Researcher: How does a nanobody grip a surface where greasy side chains sit among exposed backbone, small polar groups and acids? That is the problem at this site on a HIT family protein from Actinomycetes.

The target sequence is: MGSVFSAIINGDLPGRFVWEDEDVVAFLTIAPITQGHTLIVPRKEVDHWQEVDGELWTKVMDVARIVGQAVRPAFDAPRAGLLIAGLEVPHLHVHVFPAYDLGDFNISNANPDPSQESQDDAMTKLRGALRDLGYANNVPD

The starting nanobody is: QVQLQESGGGLVQPGGSLRLSCAASGSISGFFFMGWYRQPPGKQREWVATIFRDGNLKYADSVKGRFAISRDNAKNTVYLQMNDLKPEDTAVYYCNAVKGQLRSWGQGTQVTVSS

Modeller: It has to combine packing with hydrogen bonds. Every structure and outcome here is computed, with no experiment behind it. Numbering runs sequentially along each chain rather than following an antibody scheme, and each trial is compared with the best design so far, the template.

Researcher: In the binder's CDR1, Phe32 rests against the target's Glu88, Ile107 and Ala110. Should I expect Phe32 to Leu to boost binding?

Modeller: Yes, a boost is predicted, and the swap enters the template. Leucine keeps only the Ile107 contact, so the contacts don't explain the gain.

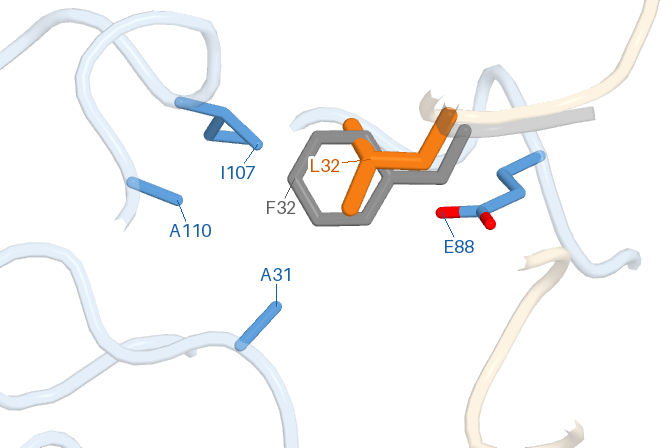
Phe32 to Leu beside target Glu88, Ile107 and Ala110, with the old side chain gray, the new one orange and the target blue. In every panel, a dashed line is a polar contact in that particular model; a bond that most other predictions lack is treated as absent in the text.

Researcher: In CDR3, Gln101 packs against target Phe5, Ile8, Thr29 and Leu39, and hydrogen-bonds to Thr29 and the Ile30 backbone. Its neighbour Leu102 grazes target Val4 and Ile30. Would Gln101 to Glu with Leu102 to Val make the binder better?

Modeller: Probably, yes, and both are carried forward. Glutamate, similar in shape, keeps glutamine's contacts, while valine brushes Val4, Leu13 and Ile30. Binder Val98 gains packing on Ile30, though binder Asn56 loses a hydrogen bond to Asn109. CDR3 may settle better, but neither swap can take the credit alone.

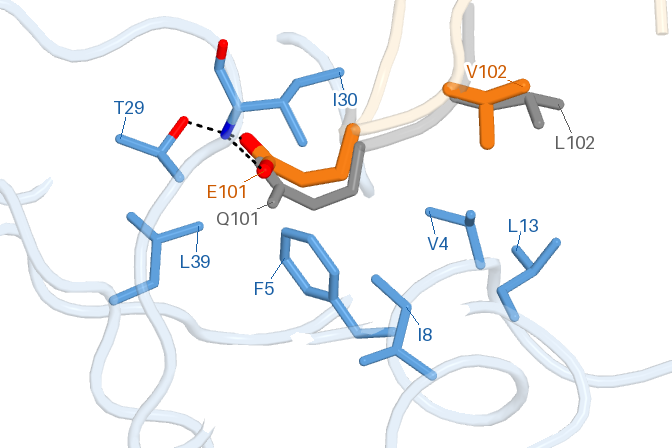
Gln101 to Glu and Leu102 to Val among target Val4, Phe5, Ile8, Thr29, Ile30 and Leu39.

Researcher: Arg53 in CDR2 hydrogen-bonds to the target's Leu87 backbone. What is the expected affinity change for Arg53 to Phe?

Modeller: A predicted increase, so Phe53 joins the template. The ring gives up that bond and lies against Ile107 and Ser108. Covering this partly greasy helix seems to outweigh the bond and some packing lost by binder Phe52 and Asp54.

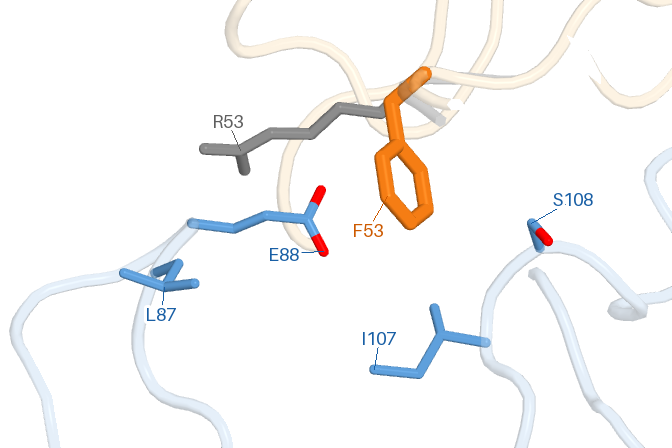
Arg53 to Phe near target Leu87, Ile107 and Ser108.

Researcher: Lys58 in CDR2 hydrogen-bonds to the backbone of target Asn109 and Ala110 and leans on Pro112. Should I expect Lys58 to Leu to boost binding?

Modeller: No, expect a decline; Lys58 stays. Leucine still reaches Pro112 but cannot donate to backbone carbonyls, which is the likely cost.

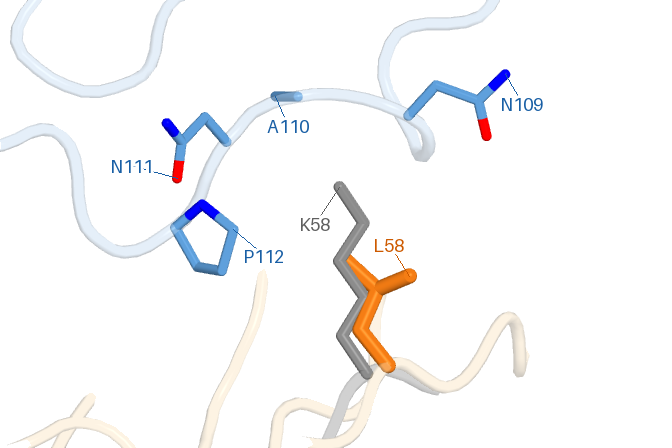
Lys58 to Leu beside target Asn109, Ala110 and Pro112.

Researcher: Asn56, also in CDR2, hydrogen-bonds to the target's Ser108 backbone. Would Asn56 to His make the binder better?

Modeller: Probably not; it looks unchanged, and the template keeps asparagine. Histidine packs against Ser108 instead, perhaps an even trade.

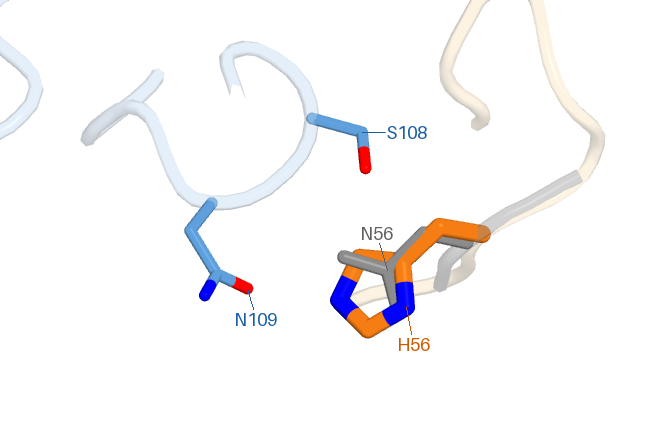
Asn56 to His near target Ser108 and Asn109.

Researcher: Phe52 in CDR2 covers target Ser108 and Ala110. What is the expected affinity change for Phe52 to Leu?

Modeller: A large predicted decrease, so Phe52 remains. Leucine holds Ser108 but misses Ala110, and binder Leu32 trades its Ile107 packing for a backbone hydrogen bond to Glu88. The phenyl ring probably fits this surface in a way a smaller, branched chain cannot.

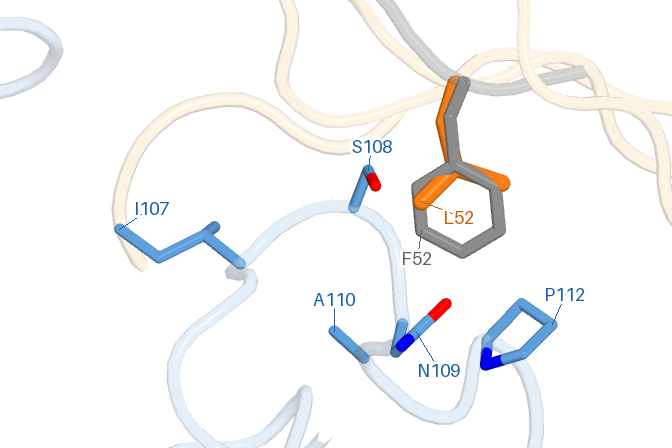
Phe52 to Leu near target Ser108 and Ala110.

Researcher: Back to binder Lys58, with its bonds to the Asn109 and Ala110 backbone and its Pro112 contact. Should I expect Lys58 to Asn to boost binding?

Modeller: No, expect a decline, and the template stands. Asparagine makes no lasting contact, and binder Leu32 slips off Ile107. Taken with the leucine result, this suggests the position needs both reach and a hydrogen-bond donor.

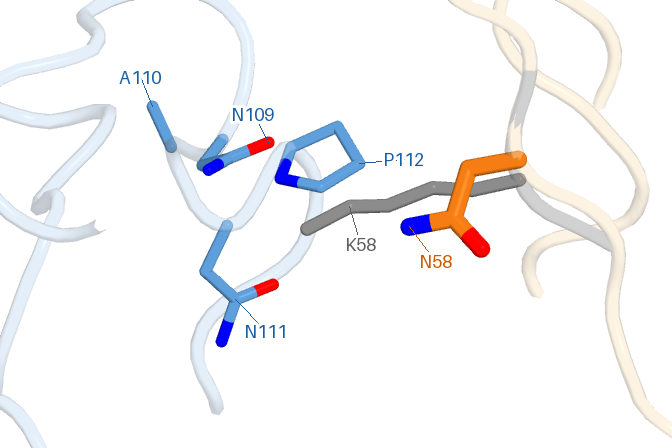
Lys58 to Asn beside target Asn109, Ala110 and Pro112.

Researcher: The template's Leu32 touches target Ile107. Would Leu32 to His make the binder better?

Modeller: Probably not; it looks unchanged, so leucine stays. Histidine hydrogen-bonds to the Ile107 backbone, packs against Glu88 and bonds to it through its own backbone. These gains may only repay the cost of taking polar groups out of water.

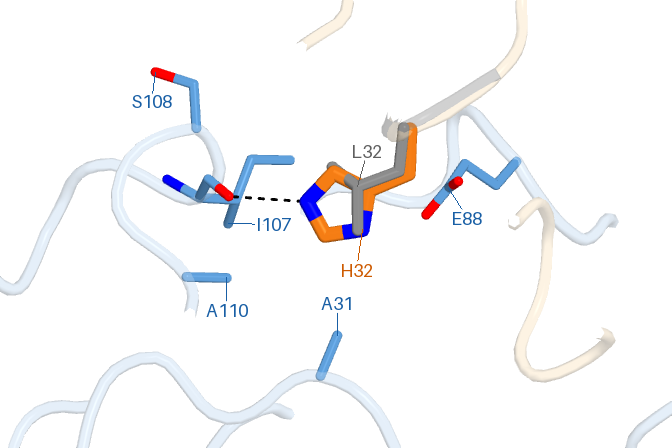
Leu32 to His among target Glu88, Ile107 and Ala110.

Researcher: Gly30 in CDR1 skims target Glu88, and Asn56 bonds to the Ser108 backbone. What is the expected affinity change for Gly30 to Ser with Asn56 to His?

Modeller: None to speak of in the predictions, and neither is kept. Serine finds no stable partner, histidine again rests on Ser108, and binder Leu32 loses Ile107. Histidine alone was neutral too, so serine appears to matter little.

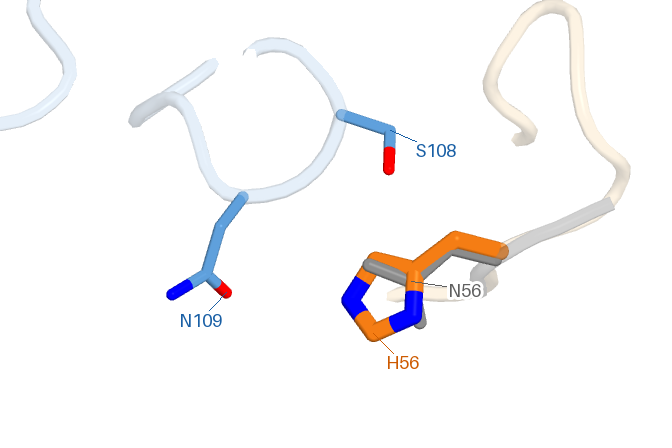
Asn56 to His, one swap of the pair, near target Ser108 and Asn109.

Researcher: Lys99 in CDR3 makes only glancing contact with target Glu88. Should I expect Lys99 to Thr to boost binding?

Modeller: No, expect no change; the template stays put. Threonine hydrogen-bonds to Glu88, but that may merely offset losing a positive charge near the acid.

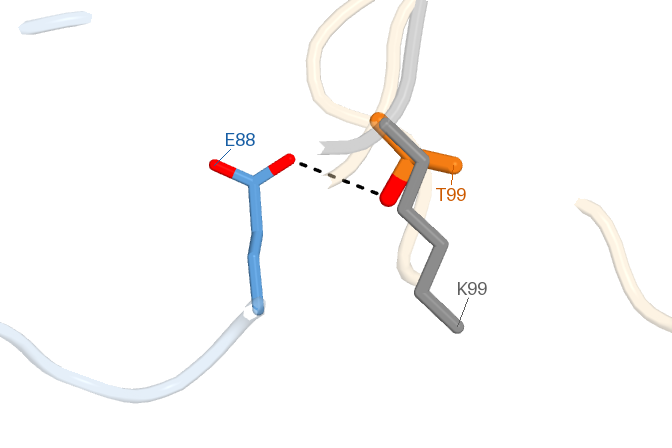
Lys99 to Thr beside target Glu88.

Researcher: In CDR2, Asp54 hydrogen-bonds to target Ser108, and Asn56 to its backbone. Would Asp54 to Asn with Asn56 to Leu make the binder better?

Modeller: Probably not; it looks far worse, and both are dropped. Asn54 keeps its bond, Leu56 only packs on Ser108, and binder Lys58 leaves Pro112. Histidine gave up the same backbone bond harmlessly, so I suspect the lost charge at 54, the nonpolar group at 56, or both.

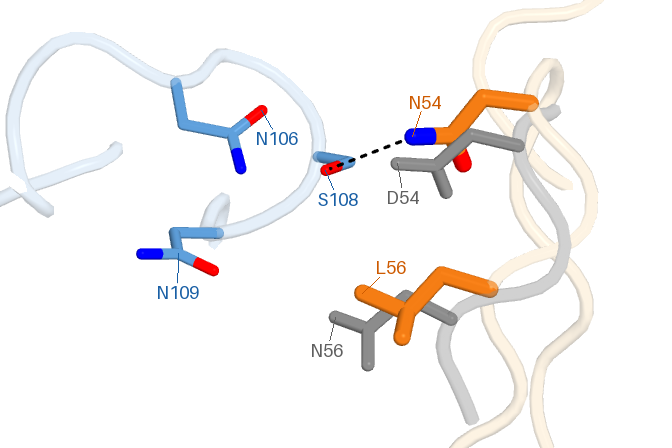
Asp54 to Asn and Asn56 to Leu around target Asn106, Ser108 and Asn109.

Researcher: Binder Leu32 touches Ile107, and Lys99 hardly meets Glu88. What is the expected affinity change for Leu32 to Phe with Lys99 to Leu?

Modeller: A predicted increase, and the pair enters the template. The restored ring spans Glu88, Ile107 and Ala110, while Leu99 packs against Glu88, whose side chain has a nonpolar stem. Leucine beat phenylalanine at 32 earlier, so the gain may come from Leu99 or from the ring's changed surroundings; the trial cannot separate them.

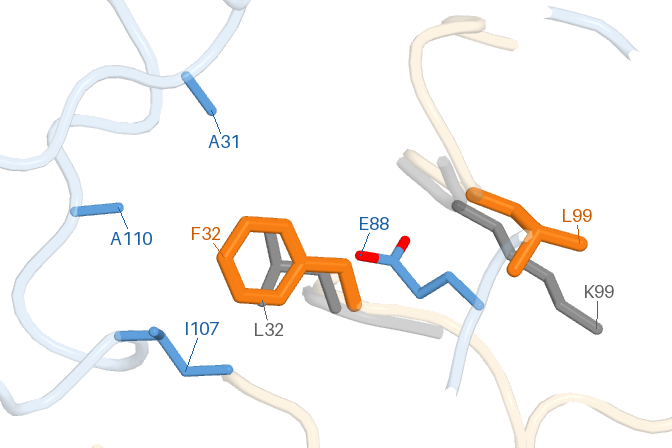
Leu32 to Phe and Lys99 to Leu around target Glu88, Ile107 and Ala110.

Researcher: With binder Phe32 against Glu88, Ile107 and Ala110 again, should I expect Phe32 to Arg to boost binding?

Modeller: No, expect a decline; Phe32 stays. Arginine packs on Glu88 and forms a salt bridge with it, but abandons Ile107 and Ala110. Binder Leu99 also loses Glu88, and framework Tyr37 loses its bond to the Pro112 backbone. The charge pair apparently cannot cover those losses.

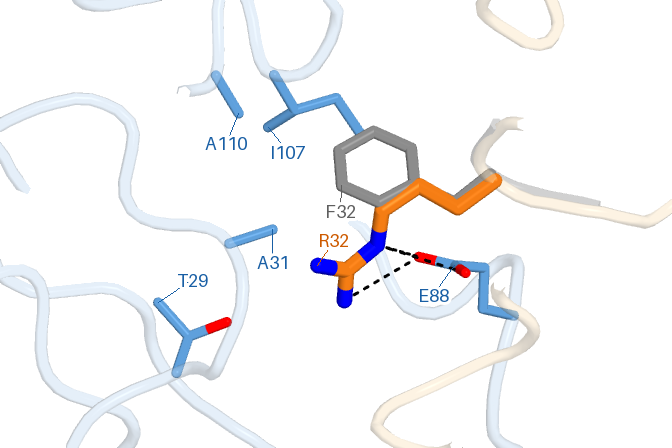
Phe32 to Arg among target Glu88, Ile107 and Ala110.

Researcher: Binder Phe52 lies over Ser108 and Ala110, and Asp54 bonds to Ser108. Would Phe52 to Tyr with Asp54 to Ser make the binder better?

Modeller: Probably not; it looks much worse, so neither is adopted. Tyrosine keeps Ser108 and trades Ala110 packing for a bond to its backbone. Ser54 still bonds to Ser108, and binder Asn56 now packs there. However, binder Phe53 comes off Ile107 and Ser108, and Leu99 off Glu88. The added hydroxyl or the missing charge may unseat the loop.

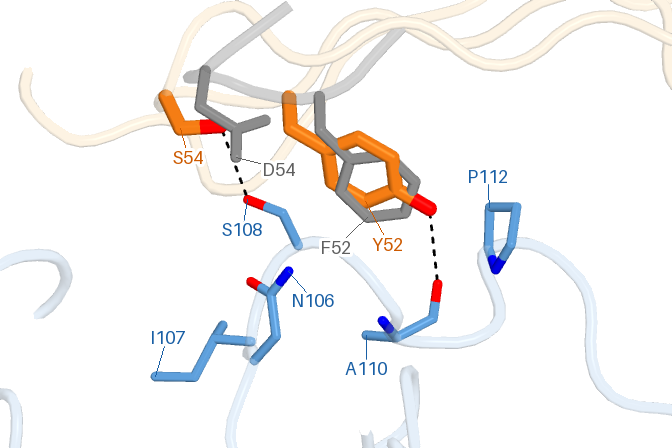
Phe52 to Tyr and Asp54 to Ser near target Ile107, Ser108 and Ala110.

Researcher: Binder Leu99 packs against target Glu88. What is the expected affinity change for Leu99 to Asp?

Modeller: A steep predicted decrease, so Leu99 is retained. Aspartate holds no contact, plausibly because the acids repel. Elsewhere in the binder, Phe32 loses Ala110, Phe53 loses Ser108, and Tyr37 loses its bond to Asp113.

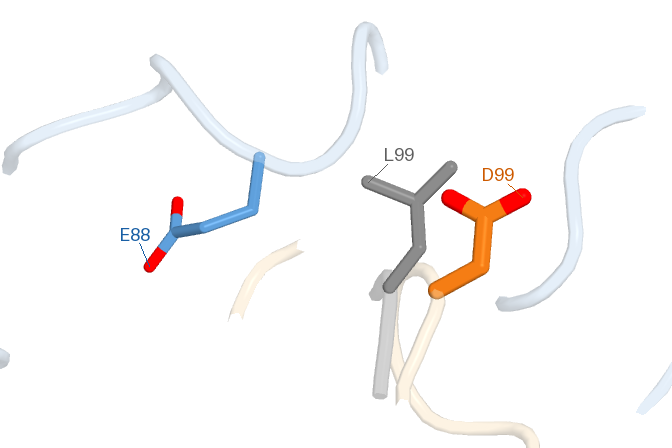
Leu99 to Asp beside target Glu88.

Researcher: Which design comes out best overall?

Modeller: The one carrying Arg53 to Phe, Lys99 to Leu, Gln101 to Glu and Leu102 to Val, with position 32 back at phenylalanine. It is predicted to bind far better than the start, with a confidently modelled interface.

Its sequence is: QVQLQESGGGLVQPGGSLRLSCAASGSISGFFFMGWYRQPPGKQREWVATIFFDGNLKYADSVKGRFAISRDNAKNTVYLQMNDLKPEDTAVYYCNAVLGEVRSWGQGTQVTVSS

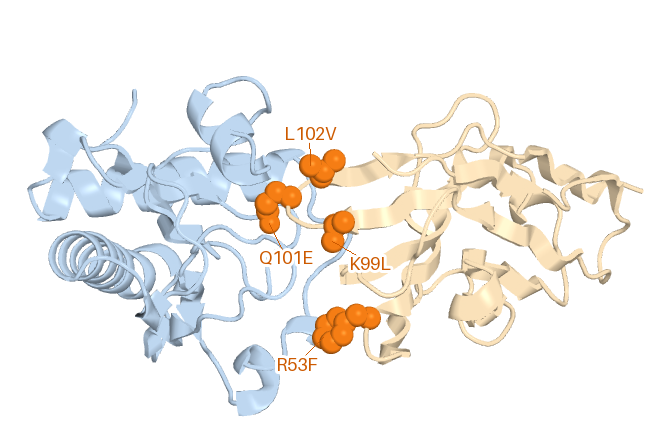
The whole final complex, target pale blue and binder pale orange, with side chains that differ from the start as orange spheres.

Researcher: So what does this target want from a binder?

Modeller: The predictions favor nonpolar cover over target Ile107 to Ala110: phenylalanine at binder positions 52 and 53, and phenylalanine or leucine at 32, where histidine is also tolerated. Beside that, they favor Asp54 at Ser108, asparagine or histidine at 56, and a long donor, Lys58, reaching the target backbone.

In CDR3, the favored design sets Leu99 against Glu88, Val102 against Val4, and Glu101 among Phe5, Ile8 and Leu39, bonded to Thr29 and Ile30. Binder Phe33, Tyr37, Trp47, Thr50 and Arg103 gather around target Pro112, and Gly100 bonds to Glu88, though no trial varies them.

The predictions argue against an acid at 99, arginine at 32, leucine at 52, shortening Lys58, and changing Asp54 together with 52 or 56 as tried here. A new hydrogen bond or salt bridge alone is no reason to expect tighter binding.